Biochemist: The target is a glycosyltransferase family 2 protein from the Bacillus subtilis group.

Target sequence: MYKPCDKKTIVSFTMVKNEADIIEVFIRYNLKFLDHMFISINRPNDETRTILQNLLNEGLPITLWEDDDPSFEQNKKTTEAYHKISKEFNFDAIIFWTPMSLYMEI

Starting nanobody, numbered sequentially along the chain: QVQLQESGGGLVQAGGSLRLSCAASGSVSSDKTLTWYRQAPGKQREWVATMLRSGQINYASSVEGRFTLSRDNAKNTVYLQMNSLKPEDTAVYYCNLYQNGDTYWGQGTQVTVSS

Backbone model:
Amino acid sequence: MYKPCDKKTIVSFTMVKNEADIIEVFIRYNLKFLDHMFISINRPNDETRTILQNLLNEGLPITLWEDDDPSFEQNKKTTEAYHKISKEFNFDAIIFWTPMSLYMEI
Amino acid sequence: QVQLQESGGGLVQAGGSLRLSCAASGSVSSDKTLTWYRQAPGKQREWVATMLRSGQINYASSVEGRFTLSRDNAKNTVYLQMNSLKPEDTAVYYCNLYQNGDTYWGQGTQVTVSS
């Protein structure tokens, strides 16, 4: 027997930089379908970090960490995030989301 | 509306045990996530453990193997069994509940571990 309710744990990983205009809506919308969201914050120069910290302090089921590496190594960073998350967190599925910031700005 | 009440905190010697309770009342959903946090004086609030709405449980590495989450669904109560306590575990422990886009916090319960 898996659980009292036969629910799956679905989480996501997202890398963000300057997404202040959409990040709150993105998180609140996706949490309707996800159990937890992991967000890597890569050296933003807008309000992205502040918004994410406020959501964390509100108690939304998210985890934040800082990525101070300026290099663009998306595949490497995603692989490292997967291993970190899998080692410390139990889940049935993980989704790798990219915010739609360019399209929302248009 | 949901109200959360923590209990079970106190003073204990290092190596001892405590069991914290977080009792939820009001419009509690079956699809809720319950999280324990703690905050020591002068430090940022630290994640301790989460029971996801799926029922899966996750622990911070600093407490894994020593702390255990469990629940009593009939009482809408989640327990944090804390064993092998260390002075570093001294903090106010808060429970948090997330459901349907809303978050709720308890008032906290003090845990003090003496050496």
């Amino acid at each position: 027997m898996y659980k009292p309710c036969d629910k799956k744990t679905i989480v996501s990983f997202t890398m963000v930089k300057n997404e202040a205009d959409i990040i709150e809506v993105f998180i609140r919308y996706n949490l309707k379908f996800l159990d937890h969201m992991f967000i890597s914050i890569n050296r933003p120069n807008d309000e992205t970090r502040t918004i994410l910290q406020n959501l964390l302090n509100e108690g939304l089921p998210i985890t934040l960490w800082e990525d101070d590496d300026p290099s663009f190594e998306q595949n490497k960073k995603t692989t490292e995030a997967y291993h970190k998350i899998s080692k410390e967190f139990n889940f049935d599925a993980i989704i790798f989301w990219t915010p739609m910031s360019l399209y929302m700005e248009i | 509306q949901v109200q959360l009440q923590e209990s079970g905190g106190g003073l204990v010697q290092a190596g001892g045990s405590l069991r914290l309770s977080c009792a939820a009342s009001g419009s509690v959903s079956s699809d809720k996530t319950l999280t324990w946090y703690r905050q020591a004086p002068g430090k940022q609030r630290e994640w301790v453990a989460t029971m996801l709405r799926s029922g899966q449980i996750n622990y911070a590495s600093s407490v894994e193997g020593r702390f255990t989450l469990s629940r009593d669904n009939a009482k809408n109560t989640v327990y944090l069994q804390m064993n092998s306590l260390k002075p570093e575990d001294t903090a106010v422990y808060y429970c948090n509940l997330y459901q349907n886009g809303d978050t709720y916090w308890g008032q906290g319960t003090q845990v003090t571990v003496s050496s």

Structural biologist: All structures and binding changes here are computed predictions, not laboratory measurements.

Biochemist: The first trial is Asp102→Gly in the binder's CDR3. Is it predicted to retain less affinity than the starting design?

Structural biologist: No, about the same. Neither aspartate nor glycine makes a steady target contact here, so the charge seems to contribute little. The starting design remains the running best.

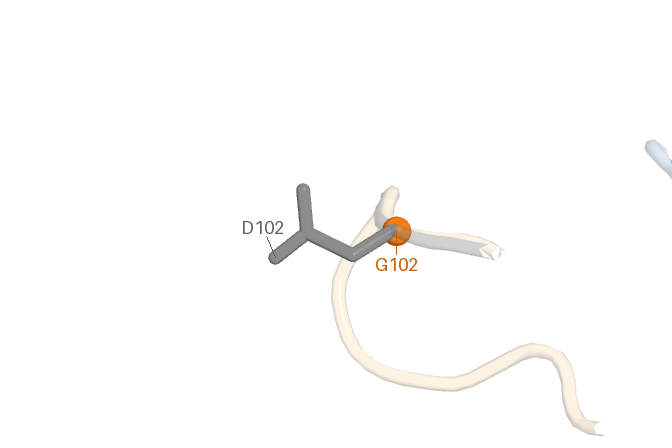
Asp102→Gly, with no target residue close enough to draw; close-ups show old side chains in gray, new ones in orange and target residues in blue. Dashes in these pictures mark polar contacts in a single prediction; only those that persist from model to model count as bonds in the text.

Biochemist: Do Ser54→Phe in CDR2, with Tyr98→His and Gly101→His in CDR3, enhance predicted binding?

Structural biologist: No, they reduce it sharply, leaving no reliable pose. Binder Ser54 had nestled against target Lys7 and Thr9, hydrogen-bonding to the latter, which phenylalanine's side chain cannot do. Binder Tyr98 had covered the target's nonpolar Leu31, Leu60 and Pro61, while Gly101 only grazed target Arg28. Added bulk or lost hydrophobic packing could be responsible, but the effects are inseparable.

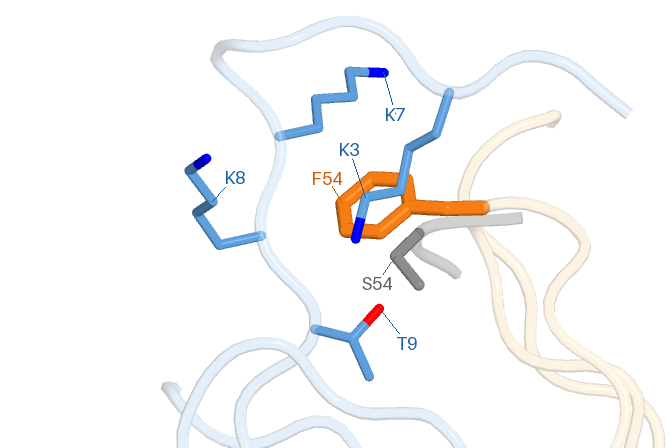
Ser54→Phe beside target Lys7, Lys8 and Thr9.

Biochemist: Does Arg53→Pro in CDR2 weaken or strengthen the modelled association?

Structural biologist: It strengthens it, and becomes the running best. The arginine had a salt bridge with target Asp35 and a hydrogen bond to the backbone of target Leu34; proline merely brushes Lys7 and Asp35. Binder Ser54 also loses its packing against target Thr9, and binder Tyr98 its packing against target Leu31. The contacts don't explain the gain, though proline may stiffen the loop in a useful shape.

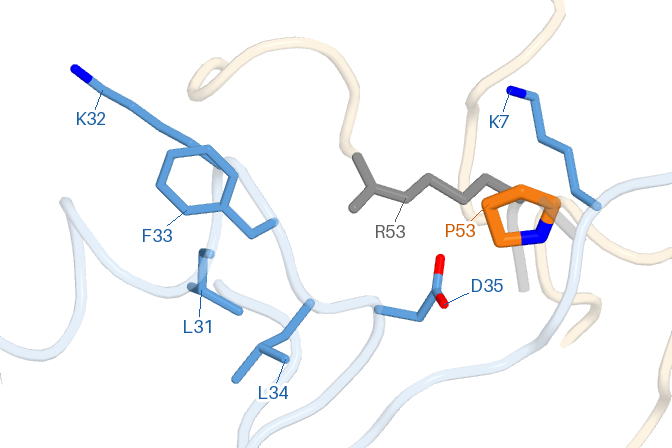
Arg53→Pro near target Lys7, Leu34 and Asp35.

Biochemist: With Ser54→Pro, Tyr98→Arg and Thr103→Gln, is the binder expected to retain less affinity than the running best?

Structural biologist: Yes, far less, and its placement becomes uncertain. Proline removes the hydroxyl facing target Thr9, and arginine puts a charge where tyrosine lay on target Leu60 and Pro61. In CDR3, Thr103 had fitted against target Glu58, Gly59 and Leu60, hydrogen-bonding to the Glu58 backbone. Any of these substitutions might account for the loss.

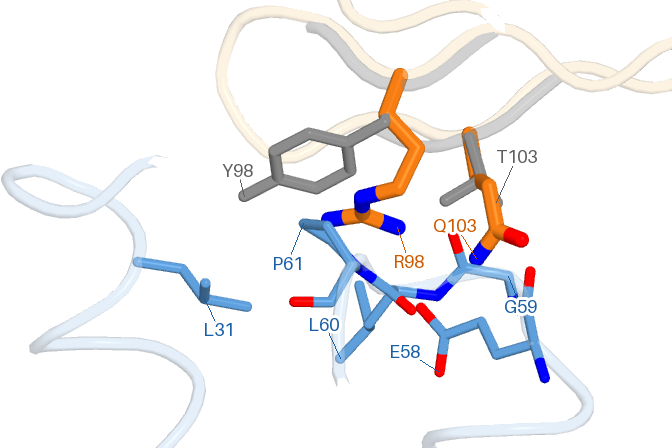
Tyr98→Arg and Thr103→Gln, laid onto the earlier design's pose, near target Glu58, Gly59, Leu60 and Pro61.

Biochemist: Does Asn58→Tyr alone, in CDR2, enhance predicted binding?

Structural biologist: No, it reduces it greatly, and no dependable complex emerges. The asparagine had rested on target Phe89 and hydrogen-bonded to the backbone of target Asn90. An aromatic ring might seem a natural partner for Phe89, but this loop apparently prefers a compact amide that can reach its backbone.

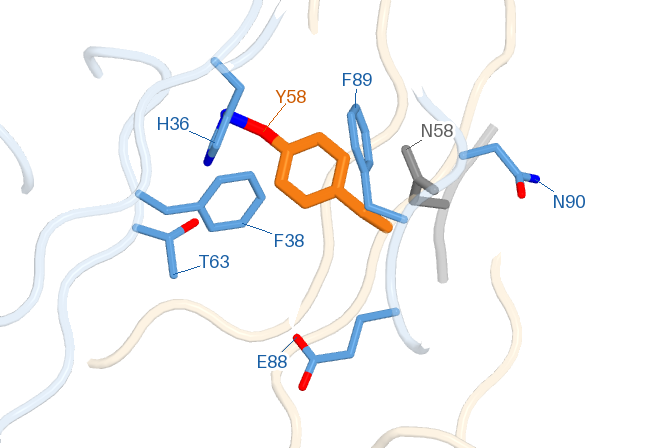
Asn58→Tyr near target Glu88, Phe89 and Asn90.

Biochemist: Does Ser54→Gly weaken or strengthen the modelled association?

Structural biologist: It weakens it. The serine packed against target Lys7 and hydrogen-bonded to Thr9, whereas glycine hardly reaches either. Binder Gln56 gains packing on target Thr9, without making up the difference. This single substitution suggests that the small hydroxyl side chain matters, although glycine may also loosen the loop.

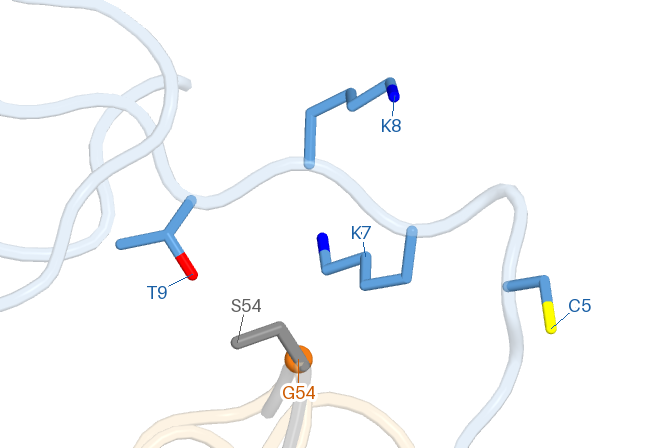
Ser54→Gly beside target Lys7, Lys8 and Thr9.

Biochemist: Are Ser54→Ala, Ile57→Leu and Asn58→Asp, all in CDR2, predicted to leave less affinity than the running best has?

Structural biologist: Yes, much less, with no trustworthy pose. Alanine lacks the hydroxyl that bonded to target Thr9. Aspartate keeps asparagine's shape but trades its hydrogen-bond donor for a negative charge, which may not suit the backbone of target Asn90. Binder Ile57 had only skimmed that residue. Each substitution looks mild, and none can be singled out.

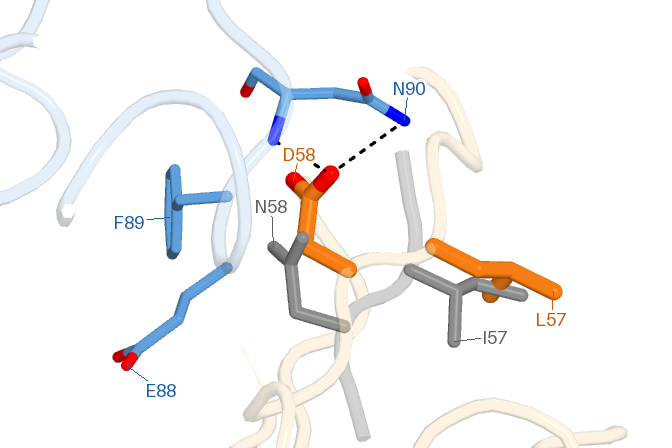
Asn58→Asp and Ile57→Leu near target Glu88, Phe89 and Asn90.

Biochemist: Does Leu52→Tyr in CDR2 enhance predicted binding?

Structural biologist: Yes, by a large margin, and it joins Pro53 in the running best. Leucine lay against target Thr9 and Phe89. Tyrosine keeps Thr9, extends to Asp35 and the strand residue His36, and hydrogen-bonds to that histidine. Meanwhile, binder framework residue Trp47 settles on target Phe89, and binder Asn58 gains packing on target Asn90. A ring with a polar tip seems well matched to this partly polar surface.

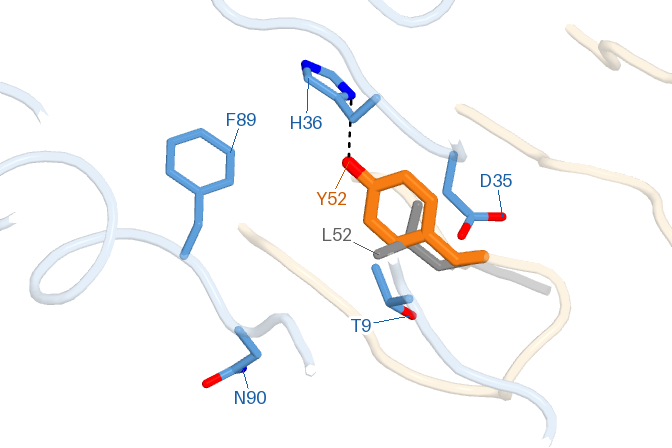
Leu52→Tyr among target Thr9, Asp35, His36 and Phe89.

Biochemist: Do Asp31→Thr in CDR1, Tyr52→Leu and Ile57→Asp weaken or strengthen the modelled association?

Structural biologist: They weaken it greatly. Binder residue 31 loses its salt bridge to target Lys7, and Leu52 returns to target Thr9 and Phe89, abandoning Asp35 and His36. Binder Asp57 gains a backbone hydrogen bond to target Asn90, and Pro53 now packs against target Lys7, but these don't compensate. Given the previous trial, losing the tyrosine probably explains much of the drop.

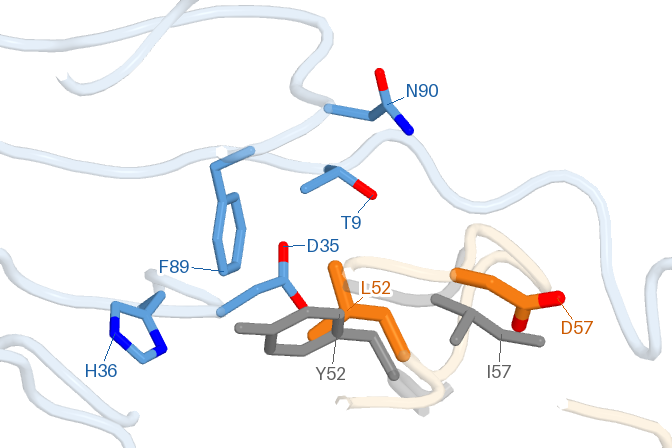
Tyr52→Leu and Ile57→Asp near target Thr9, Asp35, His36, Phe89 and Asn90.

Biochemist: With Ser30→Leu in CDR1, Ser54→Pro and Asn58→Leu, is the binder expected to retain less affinity than the running best?

Structural biologist: Yes, far less, and it cannot be placed with confidence. Binder Ser30 was only at the fringe of target Lys7. The other substitutions remove the side chains that hydrogen-bonded to target Thr9 and the Asn90 backbone. Leucine is close to asparagine in size, so polarity may matter at position 58, though this trial doesn't isolate it.

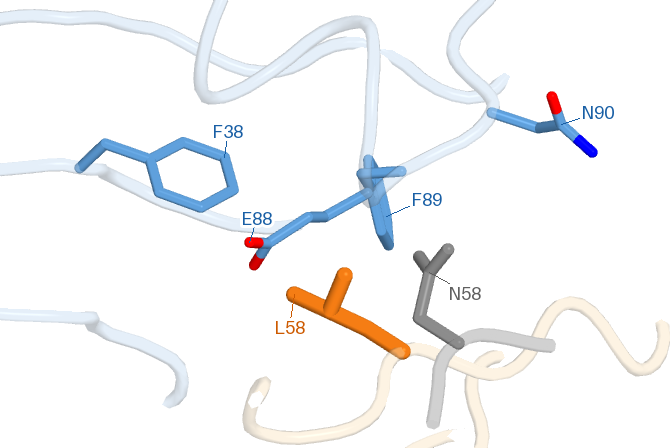
Asn58→Leu near target Glu88, Phe89 and Asn90.

Biochemist: Does Gln56→Tyr in CDR2 enhance predicted binding?

Structural biologist: No, it reduces it. Glutamine packed against target Thr9 and Asn90 and hydrogen-bonded to Thr9. Tyrosine keeps that packing and reaches on to target Phe91 and Asp92, but its hydrogen bond goes to Asp92 instead. I infer that the bond to Thr9 is worth more than the broader coverage.

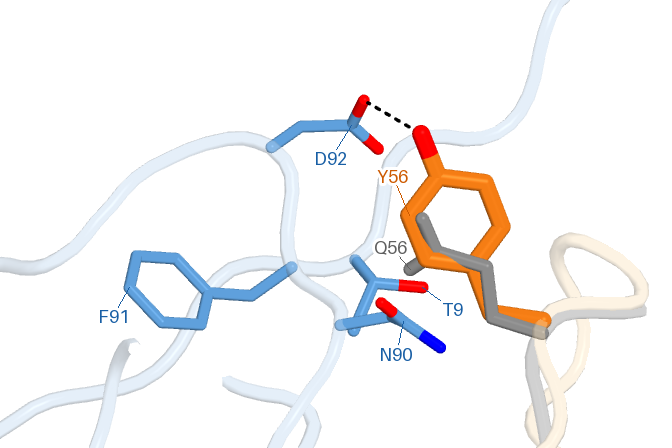
Gln56→Tyr among target Thr9, Asn90, Phe91 and Asp92.

Biochemist: Does Asn96→Gln in CDR3 weaken or strengthen the modelled association?

Structural biologist: Neither, to any clear degree. Asparagine scarcely reached target Glu58 and Gly59; the longer glutamine lies against Gly59 and hydrogen-bonds to its backbone. However, binder Trp47 loses its packing on target Phe89, so the changes may cancel. The running best keeps Asn96.

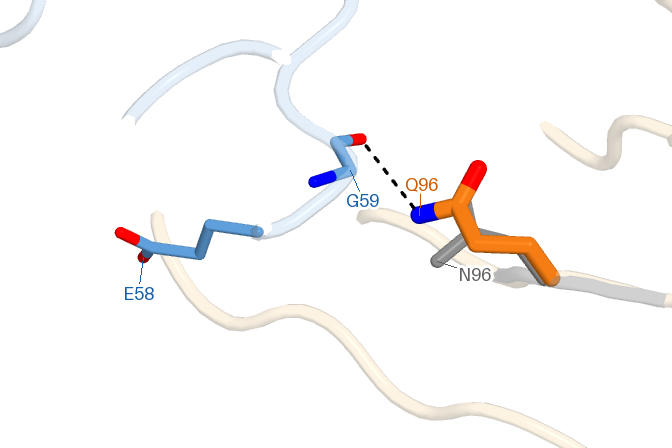
Asn96→Gln near target Glu58 and Gly59.

Biochemist: Are Gln56→Val, Asn96→Asp and Thr103→His predicted to leave less affinity than the running best has?

Structural biologist: Yes, far less, with no convincing pose. Valine's side chain cannot hydrogen-bond to target Thr9. Aspartate brings a negative charge near target Glu58, and histidine puts a ring where threonine fitted against Glu58, Gly59 and Leu60. All are plausible causes, and the trial doesn't distinguish them.

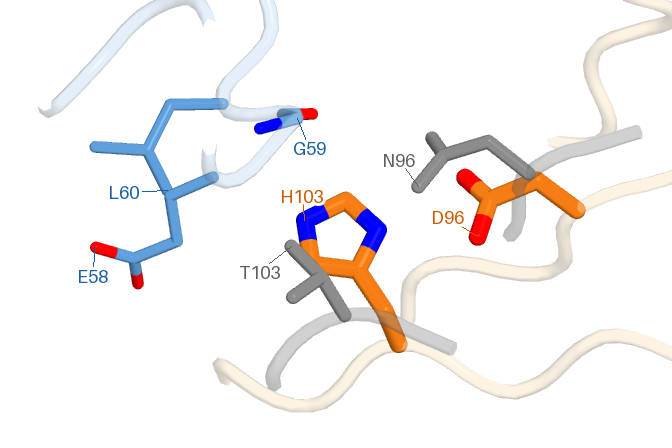
Thr103→His and Asn96→Asp near target Glu58, Gly59 and Leu60.

Biochemist: Do Asp31→Lys, Pro53→Arg and Gln56→Ser enhance predicted binding?

Structural biologist: No, they reduce it. Arg53 recovers its salt bridge with target Asp35, but the charge reversal at binder position 31 ends the one with target Lys7. Serine at 56, perhaps too short, loses the hydrogen bond to target Thr9 and only grazes Thr9 and Asn90. The result fits the earlier preference for Pro53, though the other losses could also explain it.

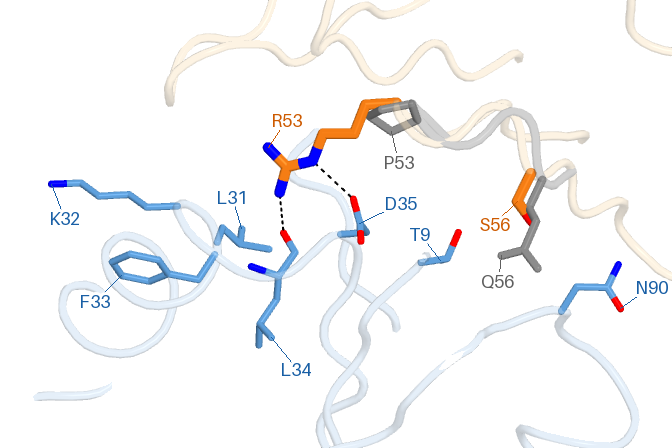
Gln56→Ser and Pro53→Arg near target Thr9, Asp35 and Asn90.

Biochemist: With Tyr52 and Pro53 now in place, does Asp102→Gly weaken or strengthen the modelled association?

Structural biologist: It does neither appreciably. This CDR3 position again makes no lasting target contact with either residue, so the running best keeps its aspartate.

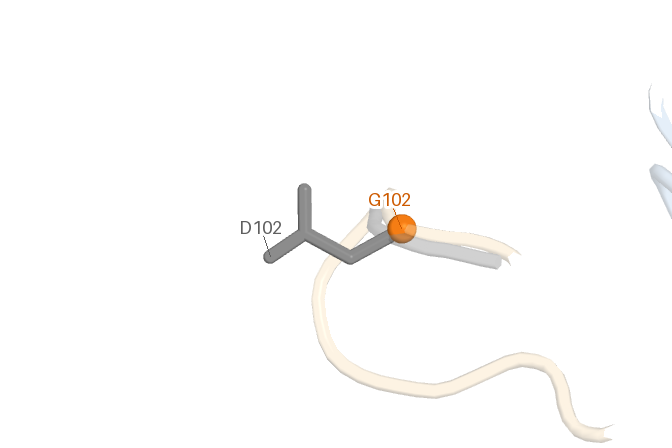
Asp102→Gly, with no target residue near enough to draw.

Biochemist: With Leu34→Met in the binder's CDR1, Gln56→Thr and Asn96→Leu, is it expected to retain less affinity than the running best?

Structural biologist: No, it holds more, and all three substitutions are carried forward. Threonine preserves glutamine's hydrogen bond to target Thr9 and its packing on Thr9 and Asn90, with a less flexible side chain. Binder Leu96 rests on target Gly59, which asparagine hardly reached, while Trp47 loses its packing on target Phe89. Binder residue 34 has no steady target contact before or after. Reduced flexibility or added nonpolar packing may help, but no substitution can take the credit alone.

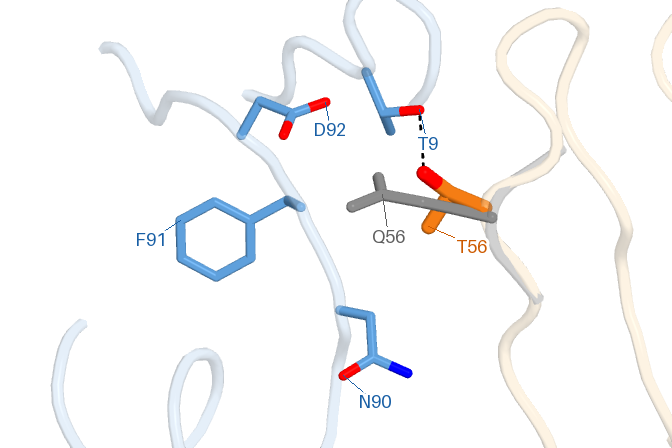
Gln56→Thr near target Thr9, Asn90, Phe91 and Asp92.

Biochemist: Which design is best overall?

Structural biologist: That one, carrying Leu34→Met, Leu52→Tyr, Arg53→Pro, Gln56→Thr and Asn96→Leu. It has a confidently modelled interface and is predicted to bind far better than the starting design.

Final sequence: QVQLQESGGGLVQAGGSLRLSCAASGSVSSDKTMTWYRQAPGKQREWVATMYPSGTINYASSVEGRFTLSRDNAKNTVYLQMNSLKPEDTAVYYCLLYQNGDTYWGQGTQVTVSS

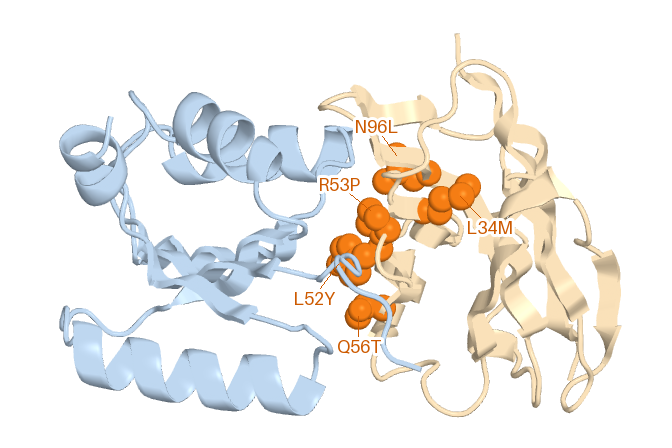
The whole final complex, with the target pale blue, the binder pale orange and side chains that differ from the start as orange spheres.

Biochemist: So what does this target want from a binder?

Structural biologist: In CDR2, the predictions favor tyrosine at 52, covering target Thr9, Asp35, His36 and Phe89 and hydrogen-bonding to His36, followed by proline at 53. They favor side chains that hydrogen-bond to target Thr9: serine at 54, and threonine or glutamine at 56. Binder Asn58 supplies a compact amide for target Phe89 and Asn90, and the backbone of binder Ile57 also bonds to Asn90.

In CDR3, the favored design sets nonpolar surface against the target loop, with Leu96 on Gly59 and Tyr98 on Leu60 and Pro61. Binder Thr103 and framework Trp105 hydrogen-bond to the backbone of target Glu58, and framework Arg45 to that of target Asn57. Tyr98 and Thr103 were only replaced in combinations, so their individual importance is less certain, while position 102 tolerates glycine.

The predictions argue against stripping the hydroxyl from binder position 54, putting tyrosine at 56 or 58, or returning to leucine at 52. Here an extra contact or salt bridge is no guarantee of improvement, and the favored designs keep their hydrogen bonds to target Thr9 and the Asn90 backbone.